# Fitting a minibinder to a bacterial thioredoxin family protein

The target is a bacterial protein of the thioredoxin family, or possibly one domain of it. The binding site combines two helical segments with their neighbouring loops.

Target sequence: MEIKVLGTGCPNCITLEKRVQRAVKESGIIANITKIEDIEKIMEYDVMSTPALVIDEKILIKGRVPSVDEIKELLNNKVISFNPQIRT

Starting minibinder, 93 residues: SKNRIREALEEVVEDVMAIEDEGSFISDAQILMFRFVKENMPGYKEEKIQYLIDKIKEKLKNKKNENGKYLTLEEGRERLREVRDFVLEVINQ

Predicted starting complex, target first:
């Protein structure tokens, strides 16, 4: 699972990254967490507001900082979508 | 035309100025101004476009100042006005 935090290093982007790290740890999943701060790379995702949360190349959040619990729900839904056979 | 580009610039600047979230202002400003230049100025010479991109990166960069503090909302708005003026300078050439 690839998790990307998009933003040019603003305070909200830093908060999002910290909450993502916590949500991954508490969920017990294996994930790579990457910050994308280069404006030219961020523009490839066609977002107009930051921070943005991208999981496996899907933009799930933009323009707000979700709670740790909301991020955990997003991680769980993404795992289920990635392997639908686990979801009876 | 130059008038259409100037009007589009005014609209984007108004949209960015309306952002009240200090924690994301400069990042959103950089994204929106970068997008504006790329989408609305393709007929300009590449060197003029690169000049504006460099100014956007320089003025709307999300760095702490020498005192270790992020820019305030008003400091970010001042930087946006500087970028607006650079863009207008190129439009009017």

One side of the site spans target residues G7 to I14, including cysteines C10 and C13. The other spans E37 to T50, where hydrophobic I39, I42, M43, V47 and M48 lie among acidic residues. The binder lays its second helix across both sides.

Every structure and binding effect described here is predicted by computation rather than measured. Each round makes one or more replacements in the running best, initially the starting design, and is judged against it. Replaced residues always belong to the binder.

## The middle of binder helix 2

Round 1 combines S27->T, I31->L and N92->D. In helix 2, S27 hydrogen bonds to target T8 and T50 and rests against C10, while I31 contacts target I39, I42, M48 and T50. N92, in helix 4, has no lasting contact. The variant is predicted to bind worse. It cannot be placed reliably on the target, so contacts cannot tell us which replacement is responsible.

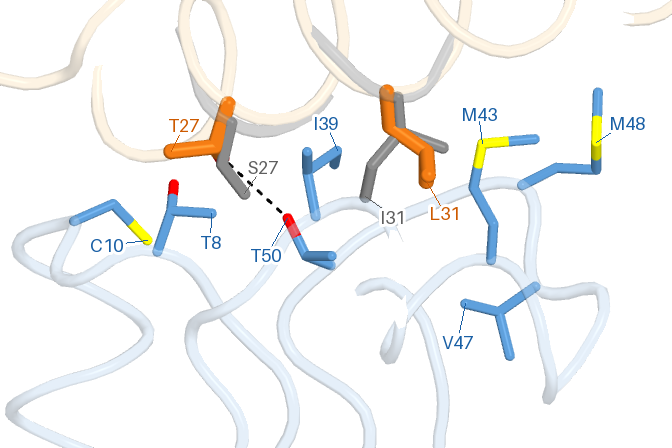
I31->L and S27->T near target T8, C10, I39, M48 and T50, with old side chains gray, new ones orange and target residues blue. Dashes in these pictures mark polar contacts in a single prediction; the text follows the consensus of the predictions, so the two can differ.

Round 2 tries I31->P, K57->Y and N62->Q. I31 sits on the hydrophobic patch, K57 in helix 3 touches target I39, and loop residue N62 lies against target G9 and C10, hydrogen bonding to the G9 backbone. The result is expected to be a far weaker binder, and its position is uncertain. Proline is a likely culprit, since it lacks the backbone NH that a helix needs.

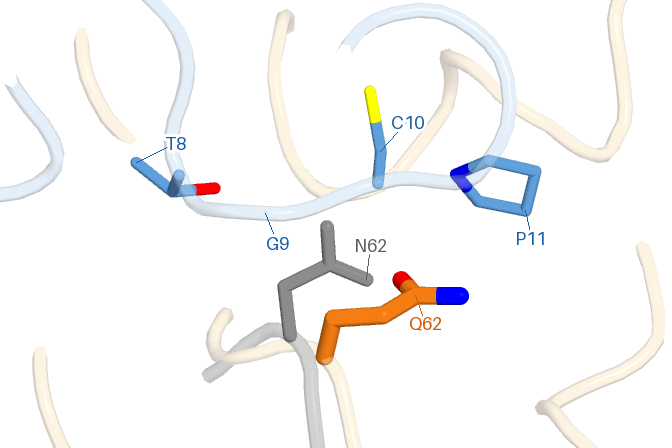
N62->Q, overlaid on the earlier design's pose, beside target T8, G9, C10 and P11.

Round 3 makes only S27->D, exchanging the hydroxyl that bonds to target T8 and T50 for a carboxylate. This is expected to hurt, and the starting design remains the running best. No dependable complex emerges, but aspartate probably suits this spot poorly: its charge is costly to bury, and its ionized side chain cannot donate a hydrogen bond.

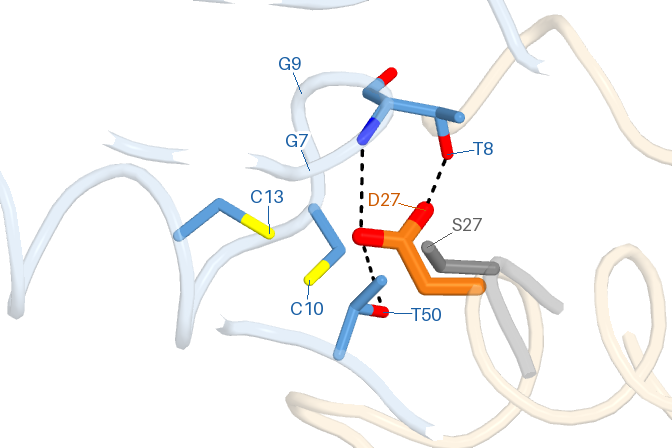
S27->D among target T8, C10, C13 and T50.

Round 4 brings I26->M, I31->L and Y70->F. I26 in helix 2 has no regular partner, I31 meets target I39, I42, M48 and T50, and loop residue Y70 covers target P11 and I14. The variant is predicted to bind better and becomes the running best.

L31 keeps target I39 and M48 but trades I42 and T50 for M43, V47 and S49. F70 retains the tyrosine's partners, and M26 gains none. Leucine may fit the patch better and generally favors helices more than isoleucine does, though the credit cannot be divided. It also appears in round 1, a reminder that a group's outcome is no verdict on each member.

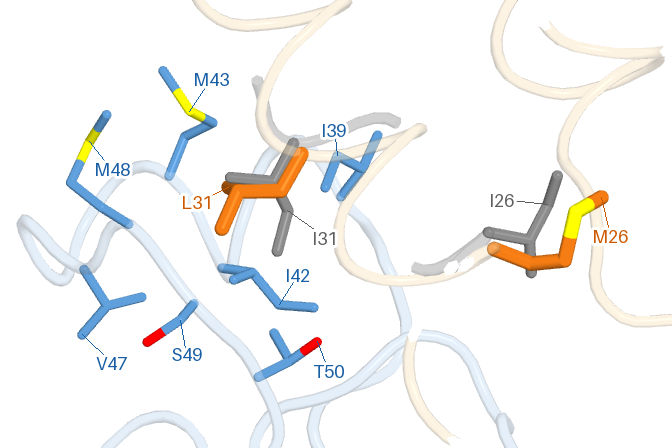
I31->L and I26->M with target I39, I42, M43, V47, M48, S49 and T50.

## Helix 2 and the loop leading into it

In round 5, the replacements are D28->G, F34->D and R35->L. D28 touches target S49 and hydrogen bonds to T50, and F34 lies over target I39, E40 and M43. R35 contacts target M43 and M48, forms a salt bridge with D46 and bonds to the V47 backbone. The set is far inferior by the score and yields no trustworthy placement. It plausibly removes polar anchors while putting a negative charge beside target E40.

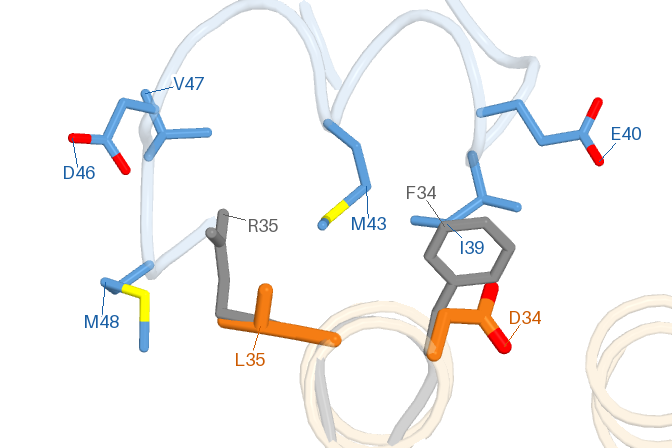
R35->L and F34->D, overlaid on the earlier design's pose, near target I39, E40, M43, D46 and M48.

Round 6 tests G23->N, D28->R and L32->V. Loop residue G23 shares a backbone hydrogen bond with target N12, D28 bonds to target T50, and L32 grazes target M48. Together they are expected to hurt greatly.

N23 touches target P11 in place of the N12 bond, R28 bonds to the M48 backbone instead of T50, and V32 stays marginal. Binder D21 also loses its bond to N12, and S27 loses the T8 backbone and C10, suggesting that the whole polar network has shifted.

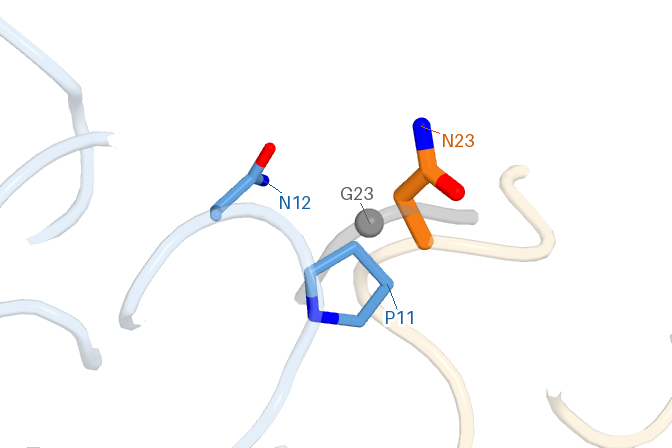
G23->N beside target P11 and N12.

Round 7 changes one residue, G23->Y, at the backbone contact with target N12. The variant is predicted to bind far worse, with no well-defined binding position. Both substitutes for G23 fit the idea that this loop needs glycine's small size or unusual backbone angles.

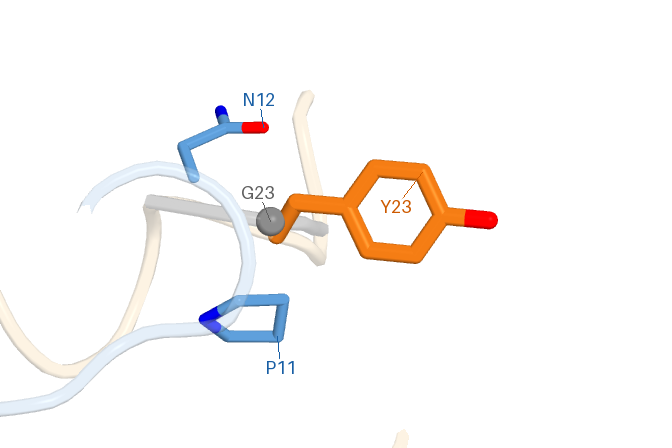
G23->Y beside target P11 and N12.

Round 8 joins N3->E, S27->D and F34->V. N3 in helix 1 has no steady partner, S27 bonds to target T8 and T50, and F34 covers target I39, E40 and M43. A much weaker binder is expected.

D27 still bonds to target T8 but only touches T50, and binder N62 loses its bonds to T8. V34 keeps I39 and M43, while binder K38 and K57 gain salt bridges to target E40 and D38, respectively. Given round 3, aspartate probably explains part of the decline.

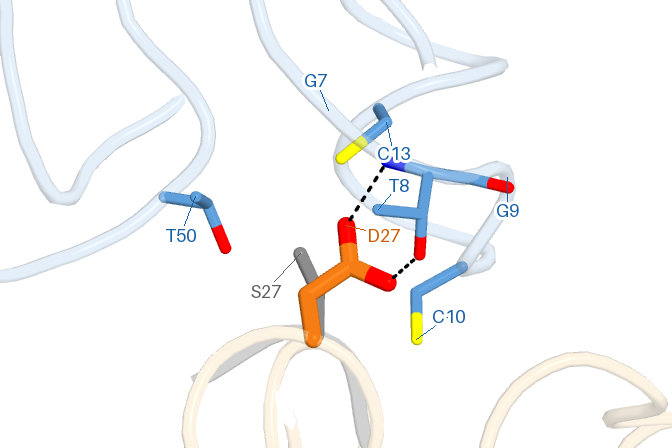
S27->D with target G7, T8, G9, C10, C13 and T50.

## The hydrophobic patch and its borders

Round 9 introduces L31->K and R35->K. L31 nestles among target I39, M43, V47, M48 and S49, and R35 links to target D46 and the V47 backbone. The pair is expected to hurt badly. The complex is too uncertain to read, but burying a charge at position 31 is a likely cost, and lysine offers fewer hydrogen bonds than arginine.

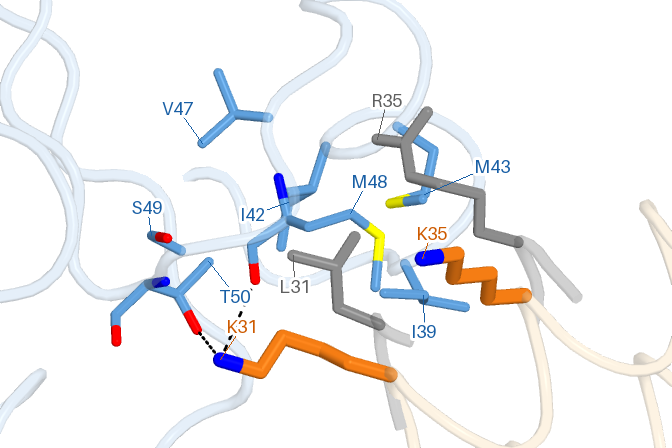
L31->K and R35->K facing target I39, I42, M43, V47 and M48.

Round 10 makes D21->S, L32->M and R35->F. Loop residue D21 hydrogen bonds to target N12, L32 brushes target M48, and R35 pairs with target D46. This design is inferior by the score.

S21 hardly reaches N12, while M32 rests more fully on M48. F35 keeps arginine's contacts with target M43 and M48 but has neither its salt bridge nor its bond to V47. Added hydrophobic contact apparently does not repay the lost polar bonds.

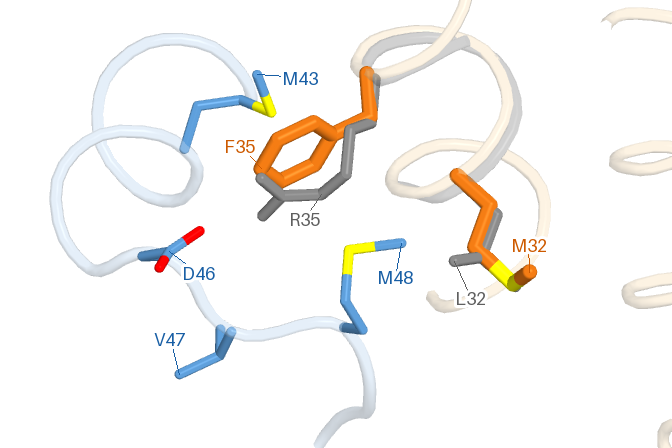
R35->F and L32->M near target M43, D46, V47 and M48.

Round 11 applies L31->Y, L32->M and N62->Y. L31 occupies the patch, L32 skims target M48, and N62 bonds to target T8 while touching G9 and C10. The variant is predicted to bind much worse and finds no convincing position. Either tyrosine may be too bulky for its space.

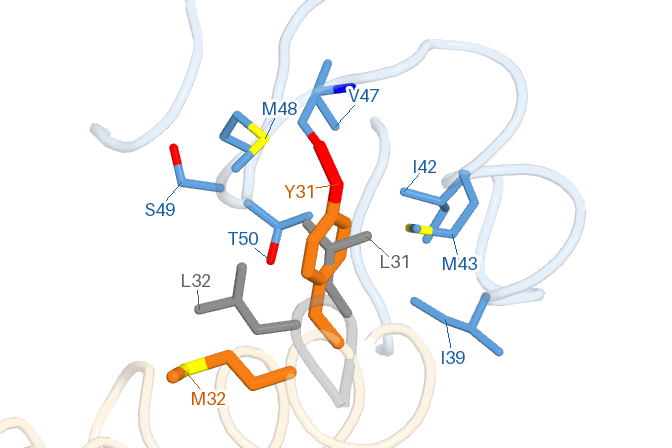
L31->Y and L32->M facing target I39, I42, M43, V47 and M48.

Round 12 pairs S27->K, at the contact with target T8, C10 and T50, with F34->R, over target I39, E40 and M43. It is expected to be a far weaker binder, so the round 4 design is still the running best. No reliable contacts are available. Every variant with a larger residue at 27 has fared worse, which suggests a tight space.

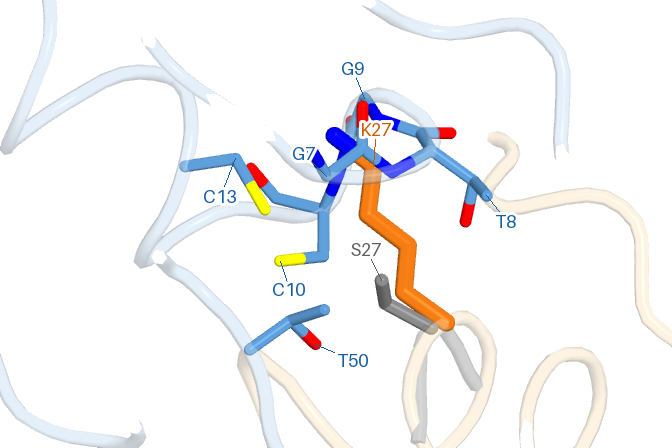
S27->K, overlaid on the earlier design's pose, among target T8, C10, C13 and T50.

## The rim of the site and binder helix 3

Round 13 alters a loop with N62->Q and K63->P. N62 bonds to target T8 and touches G9 and C10, whereas K63 has no consistent contact. The pair is expected to help, and both replacements are carried forward.

Q62 touches only target C10, P63 has no steady partner, and binder Q30 gains a hydrogen bond to T8. These contacts do not clearly explain the gain; proline may stiffen the loop in a useful shape. N62->Q also appears in round 2, so its companions there look more suspect.

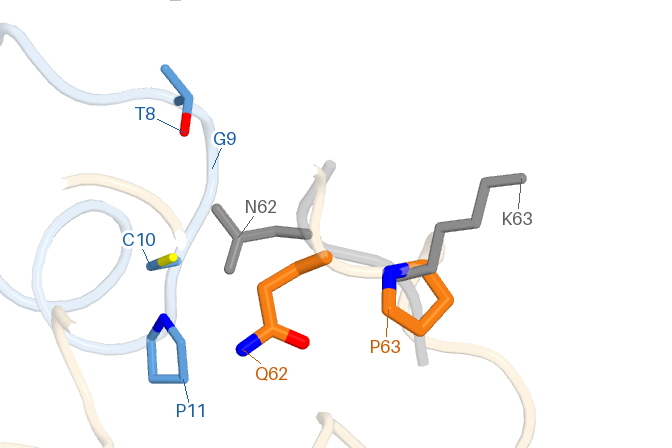
N62->Q and K63->P near target T8, G9, C10 and P11.

Round 14 makes F34->A alone, removing the ring that lies on target I39, E40 and M43. The design is superior by the score and becomes the running best.

A34 still touches I39 and M43. Binder R35 gains hydrogen bonds to the backbones of target M43 and Y45, and binder K38 reaches M43 as L31 lets go of it. Removing the ring may let its neighbours settle closer. Aspartate, valine and arginine at 34 each come with other replacements, so those rounds never show that the ring is needed.

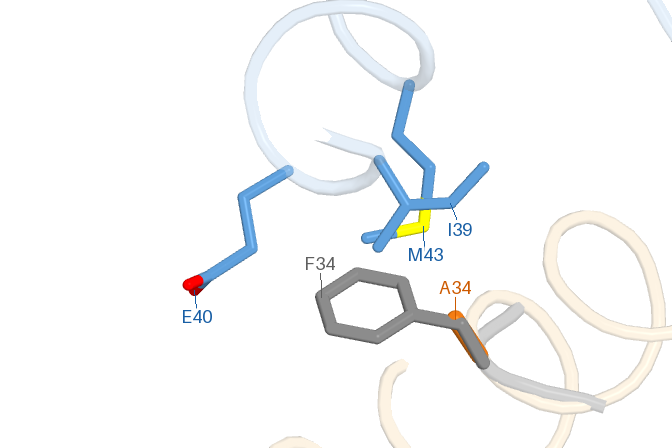
F34->A beside target I39, E40 and M43.

Round 15 tries Q30->I and K57->R. Q30 in helix 2 lies against target T8 and I39, and K57 by now forms salt bridges with target D38 and E40 while leaning on I39 and E40. The variant is predicted to bind far worse.

I30 keeps the same neighbours, but R57 only skims D38 and I39, with both salt bridges gone. Binder A34 loses target I39, and binder I53 loses target E40. Arginine's shape may not suit the site despite its matching charge, though the loss of polarity at 30 could also contribute.

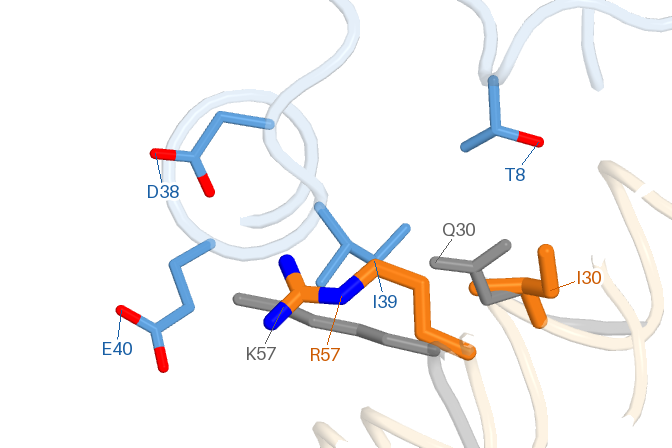
K57->R and Q30->I with target T8, D38, I39 and E40.

Round 16 makes F36->M in helix 2 and K59->G in helix 3, where neither original residue holds on to the target. The variant is predicted to bind about as well and is not kept. The new residues also lack steady contacts. Binder Q50 gains a hydrogen bond to target E40 while binder D54 brings a like charge near it, effects that may cancel.

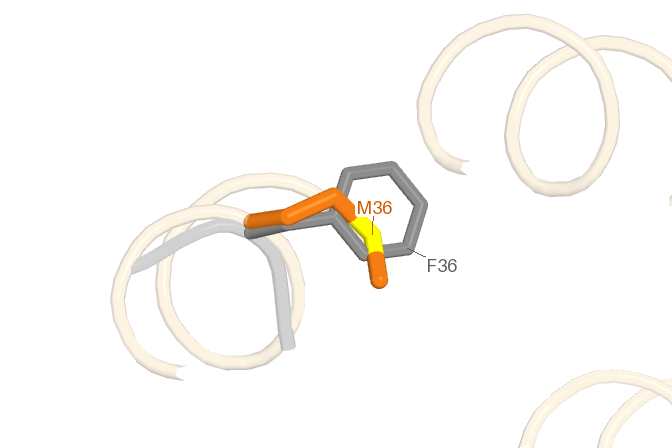
F36->M, with no target residue close enough to draw.

Round 17 combines M26->V and I53->S. M26 now lightly brushes target C10, and I53 in helix 3 rests on target E40. A weaker binder is expected.

V26 loses the contact, and S53 scarcely reaches E40. Binder K38 leaves target M43, and K57 loses its D38 salt bridge and I39 contact. The bulk of I53 may help position this edge, although its effect is not isolated.

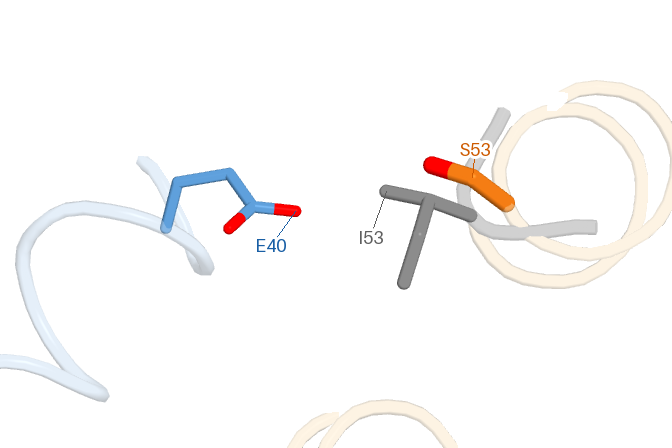
I53->S beside target E40.

## What the whole interface asks of a binder

The best design overall comes from round 14 and is predicted to bind far better than the start, with a confidently modelled interface. It carries I26->M, I31->L, F34->A, N62->Q, K63->P and Y70->F.

Final sequence: SKNRIREALEEVVEDVMAIEDEGSFMSDAQLLMARFVKENMPGYKEEKIQYLIDKIKEKLKQPKNENGKFLTLEEGRERLREVRDFVLEVINQ

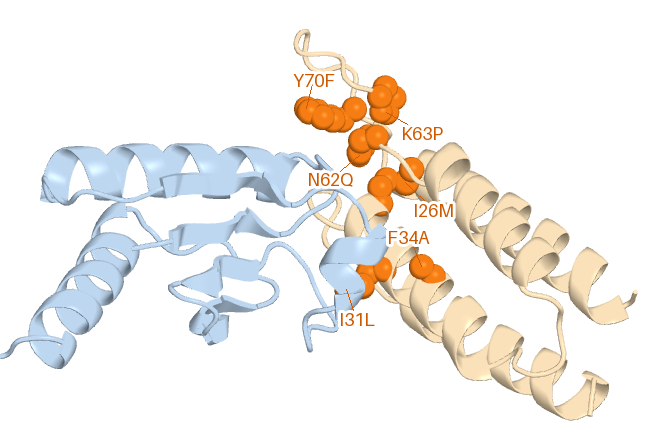
The final complex, with the target pale blue, the binder pale orange and side chains that differ from the start as orange spheres.

Near the target's cysteines, the predictions favor compact residues with well-placed hydrogen bonds. Binder G23, facing target N12, and S27, between target T8 and T50, have the clearest support, because replacing either alone is expected to hurt. Binder D21 and D28 extend this network, though they are tested only in groups. The nearby loop residues favored are Q62, P63 and F70, each also introduced in combination.

Over the hydrophobic patch, the predictions favor leucine at binder position 31, a small alanine at 34, and arginine at 35, which both lies against the target's methionines and bonds to its backbone. At the acidic edge, they favor lysine at 57 facing target D38 and E40, with Q30 and I53 retained nearby.

The predictions argue against larger side chains at 23 and 27. Less directly, they also argue against proline, charge or an aromatic ring at 31, and against giving up the polar bonds made by positions 28, 35 and 57.